# Fitting a minibinder to exposed aromatic rings and an open loop

How does a small protein cover a surface that is oily in some places and polar in others? Apoptogenic protein 1, mitochondrial, from Araneoidea, poses that problem. Its helices display aromatic rings and leucines among charged and hydrogen-bonding groups, while a loop exposes backbone that needs partners once water is displaced.

The target sequence, possibly a single domain: MCENEKPNAPSKEAEIKPFPENDDAVWVGPPHPVSQLRLKVFPDSKNLSKEEKDFYVQCKETQEWNHNYWEAHNQDFQKSRKLYIEKISKEKNLTTDEVAQSEDMANFYQHFLKINHSKHISYNWEWYRKNLHLLYLGAKVNFAKLKKFFIS

The starting minibinder, 92 residues long: MIYELFQILVDIFIHMILLSKYLELKDIADALDEDDDDDDDLIIKAKKKIAKWYQYYMSFQQTPQQNQQNYEDEDDDEEDDSDDDGWYRIRR

Every structure and outcome here is computed, with no input from binding measurements. Each mutant is built on and compared with the reference, the best design so far. All edits are in the binder, and target residues are labelled as such.

## 1. What comes of K to S at position 26, N to D at 67 and D to E at 85?

Prediction: The mutant comes out level with the reference, which remains the starting design. Binder K26 lies against target L113 and H117, whereas the small serine hydrogen-bonds to that histidine, perhaps an even trade. Position 67 has no lasting contact, and 85 only grazes the target in either form.

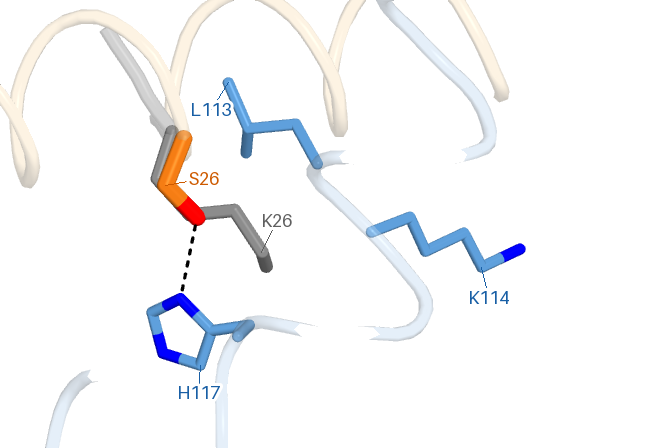
K to S at position 26, with the old side chain gray, the new one orange and target L113, K114 and H117 blue. Dashes in these pictures mark polar contacts in a single prediction; the discussion ignores those that don't recur across predictions.

## 2. What does Q to R at position 66 do?

Prediction: It makes little difference and is dropped. Neither side chain, on the binder's third helix, steadily reaches the target, so the added charge apparently finds no partner.

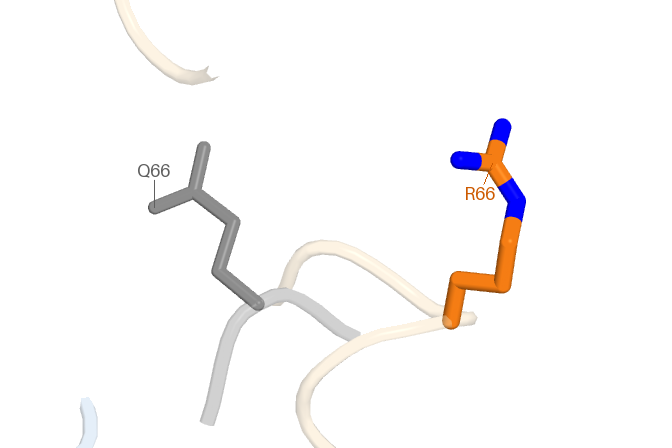
Q to R at position 66, with the old binder overlaid on the new pose and no target residue near enough to draw.

## 3. How about L to P at position 23, K to D at 26 and Q to R at 55?

Prediction: This mutant falls far behind and is discarded. It cannot be placed reliably on the target, so its contacts are unknown. Binder L23 only skims target H117 and I121, but it sits within the first helix, which proline could disrupt. The other edits also endanger contacts with target L113, H117 and Y109, so the cause is unresolved.

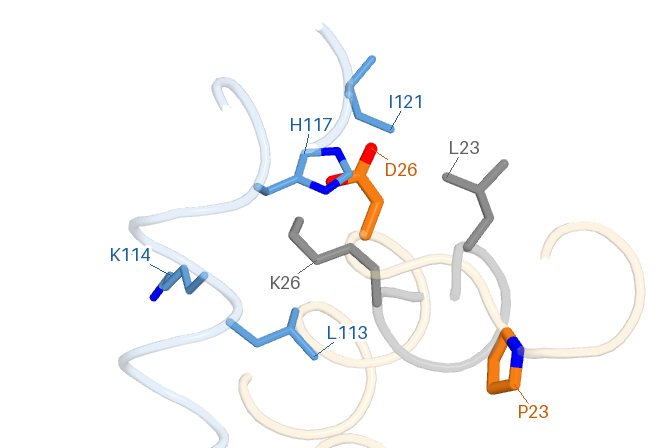
K to D at position 26 and L to P at 23, overlaid on the reference pose beside target L113, K114, H117 and I121.

## 4. What follows from Q to L at position 55, G to L at 86 and Y to F at 88?

Prediction: The result is roughly a tie, and the reference stays. Binder L55 still rests on target Y109 but cannot make glutamine's hydrogen bond. In the binder's tail, position 86 remains marginal, and F88 keeps the backbone hydrogen bond to target V28 while losing its packing there.

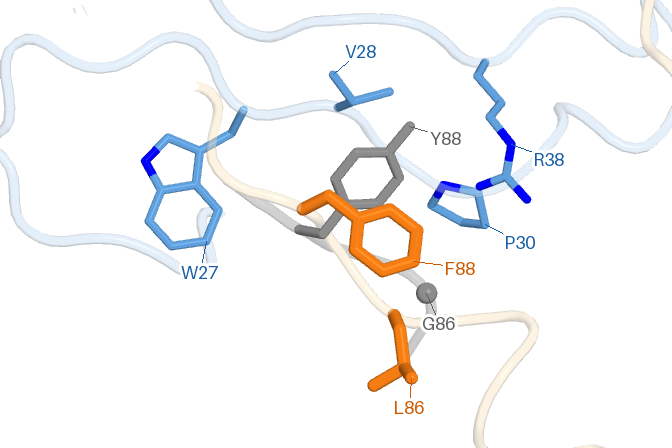
Y to F at position 88 and G to L at 86, near target W27, V28, P30 and R38.

## 5. What does Y to F at position 88 do alone?

Prediction: It comes out even and is not kept. Both rings lean on target V28, and the hydrogen bond to that residue runs between backbones. The tyrosine hydroxyl therefore looks dispensable.

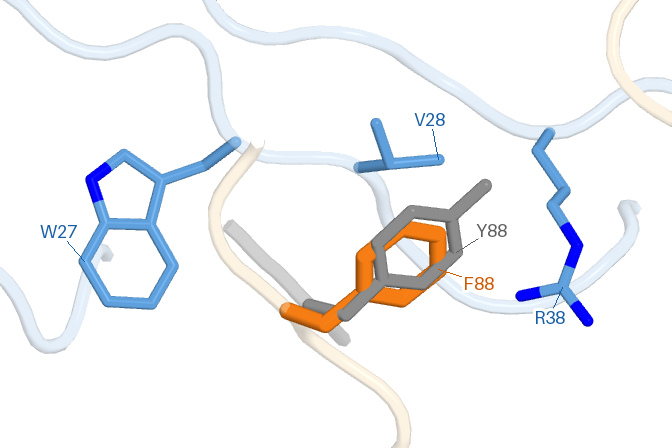
Y to F at position 88, beside target W27, V28 and R38.

## 6. What about L to T at position 5, Y to F at 88 and R to K at 89?

Prediction: Neither design pulls ahead, so the reference holds. Binder position 5 exchanges packing against target L135 and G138 for a hydrogen bond to target N142, which may compensate. In the tail, K89 preserves the salt bridge to target D23, and F88 stays paired with target V28.

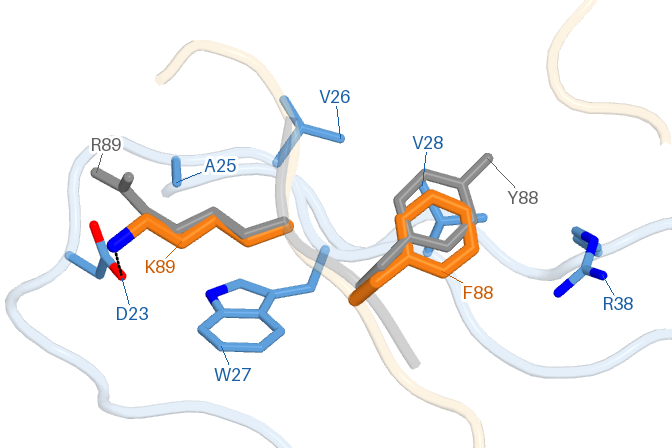
R to K at position 89 and Y to F at 88, with target D23, A25, W27 and V28.

## 7. What comes of M to F at position 1, N to S at 67 and W to Y at 87?

Prediction: The mutant comes out far behind, and its edits are dropped. Binder W87 spreads across target W27, V28, G29, P30 and V41, while the smaller tyrosine covers only the glycine and proline. Binder F1 still meets target F55, Y56 and V141, though binder D11 loses target W127. Position 67 stays uninvolved. Reduced coverage of the loop is a plausible cause, but the edit at position 1 may contribute.

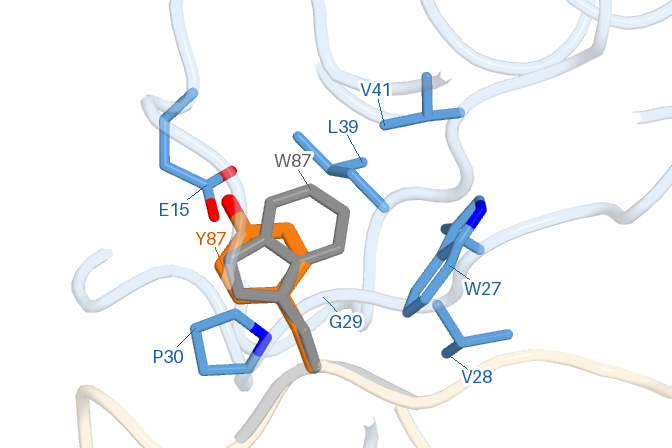
W to Y at position 87, among target W27, V28, G29, P30 and V41.

## 8. How do H to V at position 15, A to T at 29 and N to D at 67 fare?

Prediction: They land far behind and are set aside. No dependable arrangement of the complex emerges. In the reference, binder H15 nestles against target W127 and Y128, and binder A29 has a backbone hydrogen bond with target Q110. Valine and threonine branch close to the backbone and suit helices less well, so either could unsettle the first helix. Valine also removes a ring from an aromatic patch.

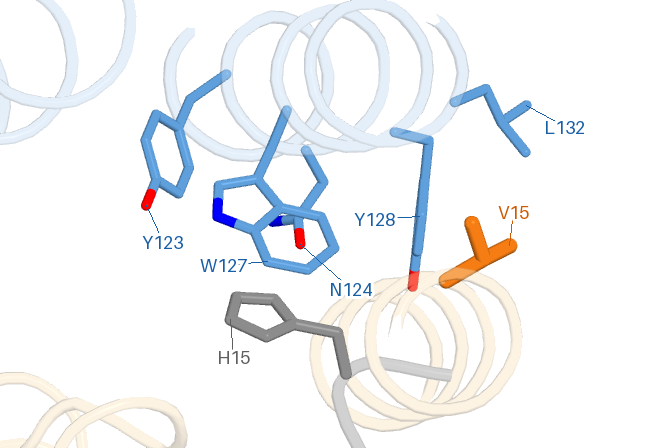
H to V at position 15, overlaid on the reference pose near target N124, W127 and Y128.

## 9. What happens with I to T at position 12, A to I at 29 and Y to H at 88?

Prediction: This combination comes out behind, leaving the reference in place. Binder T12 retains target W127 and Y128 but loses N131. Binder I29 lies against target Q110 and L113 without the earlier backbone hydrogen bond, while position 88 keeps its contacts. A polar group among the aromatic rings may be costly, although these edits cannot be separated.

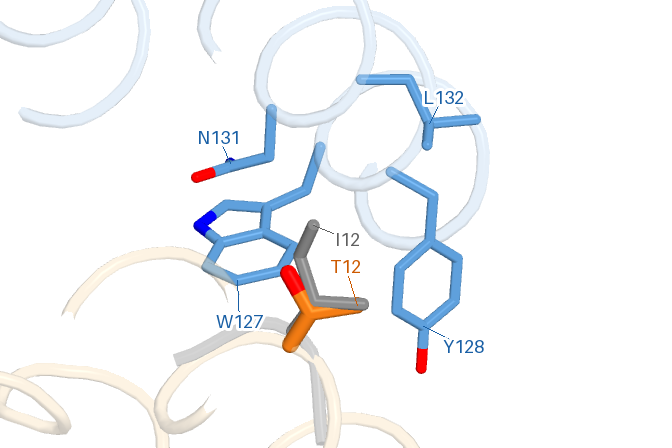
I to T at position 12, with target W127, Y128, N131 and L132.

## 10. What does K to Y at position 26 do?

Prediction: The mutant comes out ahead and becomes the reference. Tyrosine keeps the contacts with target L113 and H117 and adds K114. Its broad ring probably covers this helical surface better, and it removes a positive charge beside the target lysine. Elsewhere, binder A29 also reaches target K114, and binder E4 picks up target F55 and Y56.

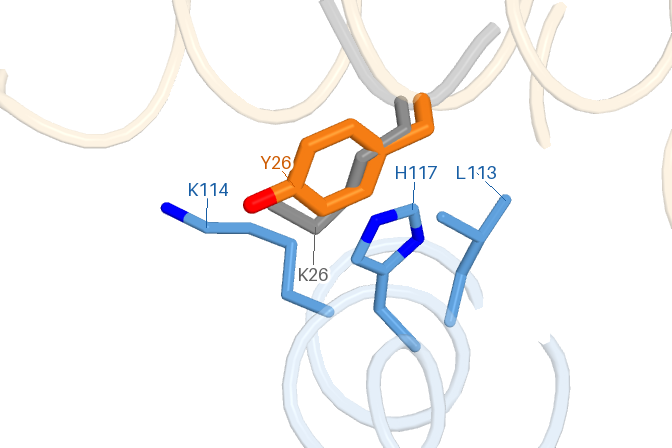
K to Y at position 26, beside target L113, K114 and H117.

## 11. How about W to R at position 53, Q to S at 69 and Y to F at 88?

Prediction: They finish level with the new reference and are not adopted. Positions 53 and 69 make no persistent contact before or after, and binder F88 holds target V28 as tyrosine does. The recently gained contacts of binder E4 vanish, suggesting that they matter little.

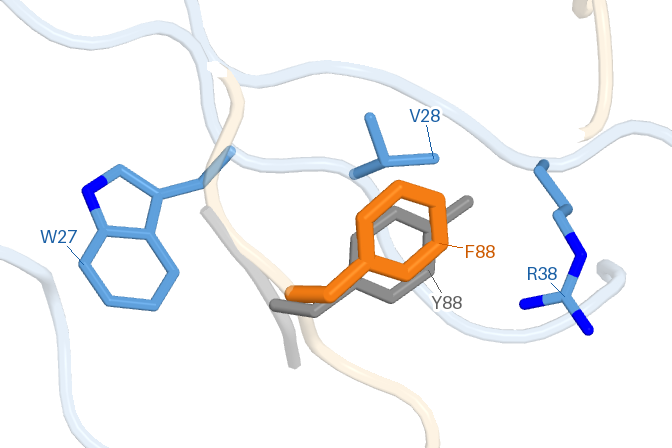
Y to F at position 88, with target W27, V28 and R38.

## 12. What does R to K at position 89 do alone?

Prediction: The two designs run about even, and arginine stays. Lysine still lies along target A25 and W27 but here lacks the salt bridge to target D23. That charge pair seems to contribute little.

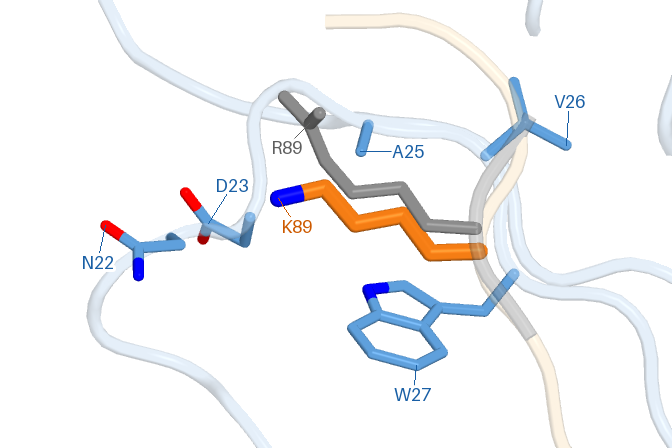
R to K at position 89, near target D23, A25 and W27.

## 13. What comes of Q to H at position 65?

Prediction: It comes out neither ahead nor behind, so the reference is unchanged. As at the other third-helix positions tried, neither residue settles against the target.

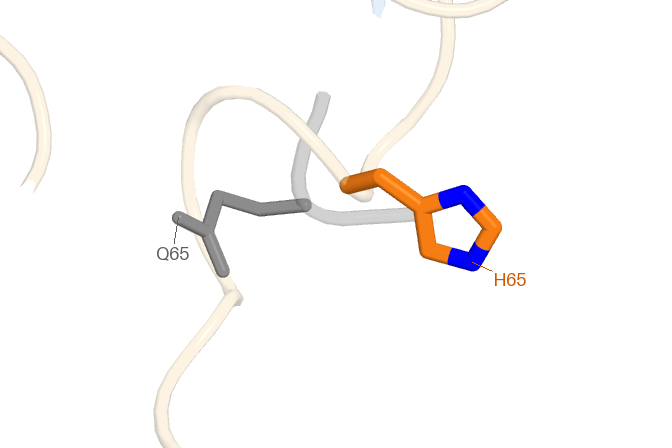
Q to H at position 65, with no target residue close enough to show.

## 14. What follows from Q to K at position 62, Y to F at 88 and R to K at 89?

Prediction: The mutant falls behind and is not kept. Binder Q62, on the second helix, touches target W70 and hydrogen-bonds to target N74. Lysine keeps only the first contact. Binder K89 again lacks its salt bridge, and position 88 keeps its contacts. Since each tail edit is neutral alone, suspicion falls on position 62, though a combined effect is possible.

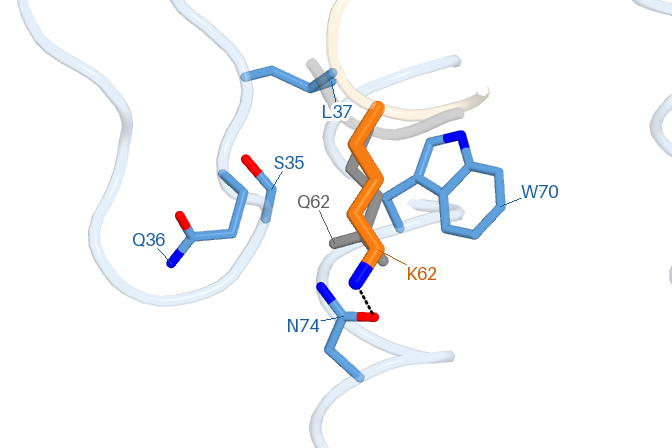
Q to K at position 62, with target Q36, L37, W70 and N74.

## 15. How does I to K at position 8 fare?

Prediction: It roughly ties with the reference, which keeps isoleucine. Binder I8 sits among target F55, L134 and L135. Lysine retains only the last of these but adds packing and a hydrogen bond with target N131. Its hydrocarbon stem may partly replace isoleucine while its charged tip finds a polar partner.

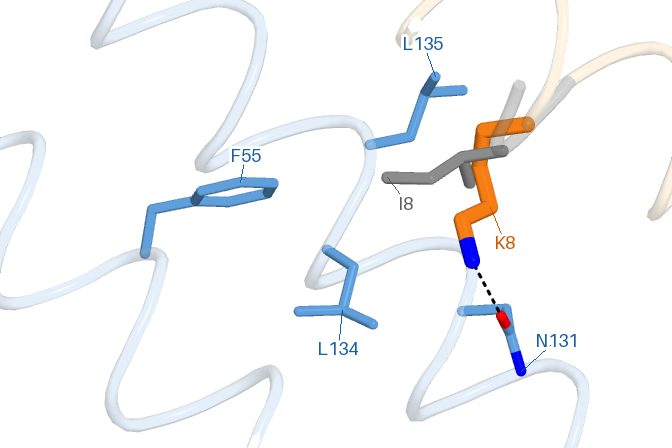
I to K at position 8, among target F55, N131, L134 and L135.

## 16. What happens with D to E at position 33, I to V at 50 and M to L at 58?

Prediction: This mutant comes out ahead, and all three edits enter the reference. Binder M58 contacts target H73 and F77, whereas leucine meets target W70 and H73. Binder E33 gives up aspartate's salt bridge to target K114, and neighbouring binder E34 now lies against that lysine. Position 50 only brushes target L113 either way. Leucine may fit the aromatic patch better, or the acidic loop may sit more comfortably, but no edit can take sole credit.

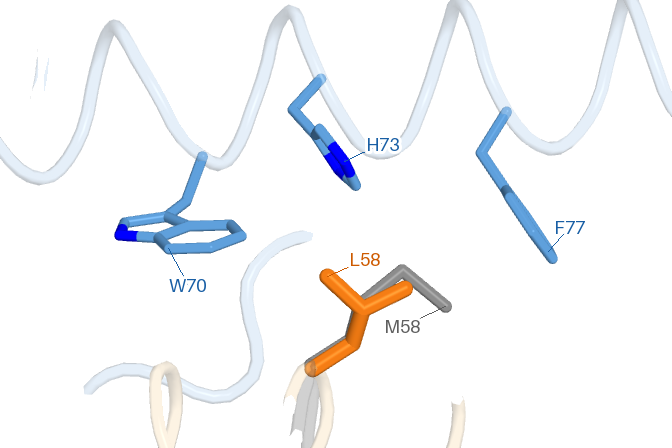
M to L at position 58, beside target W70, H73 and F77.

## What this target wants from a binder

The best design overall: MIYELFQILVDIFIHMILLSKYLELYDIADALEEDDDDDDDLIIKAKKKVAKWYQYYLSFQQTPQQNQQNYEDEDDDEEDDSDDDGWYRIRR

It carries Y26, E33, V50 and L58, and comes out far ahead of the start in the prediction, with a confidently modelled interface.

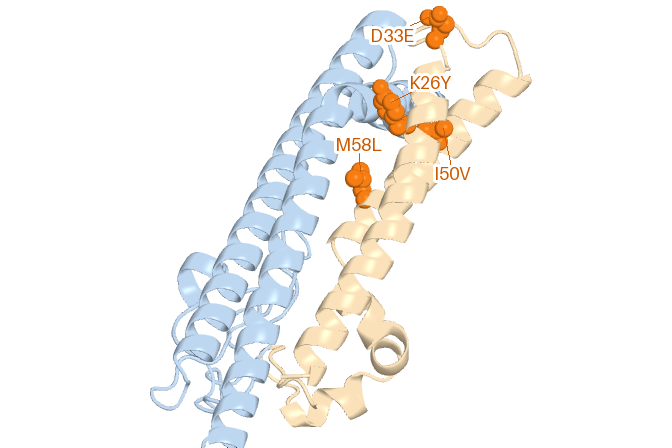
The final complex, with the target pale blue, the binder pale orange and side chains that differ from the start as orange spheres.

The predictions favor a largely hydrophobic face on the first helix. Binder M1, L5, I8 and L9 cover the region around target F55 and L135, with room for a polar residue at 5 or 8 that finds a hydrogen bond. Binder I12, H15, M16 and L19 gather around target Y128. The clearest single preference is tyrosine at 26, which joins binder Y22 over target L113 and H117.

On the second helix, the favored design sets Y54 against target Y109 and F112, leucine at 58 against target W70 and H73, and a neutral amide at 62 beside target N74. An acidic loop residue pairs with target K114. In the tail, a large ring at 87 covers the target loop, while positions 88 and 90 pair with it through their backbones.

Conservative edits at 88 and 89, like the single edits on the third helix, barely shift predicted binding. The predictions argue against proline within the first helix, small branched residues at 12 and 15, branching at 29, a smaller ring at 87 and lysine at 62, although each of these cautions is inferred from a mutant with several edits.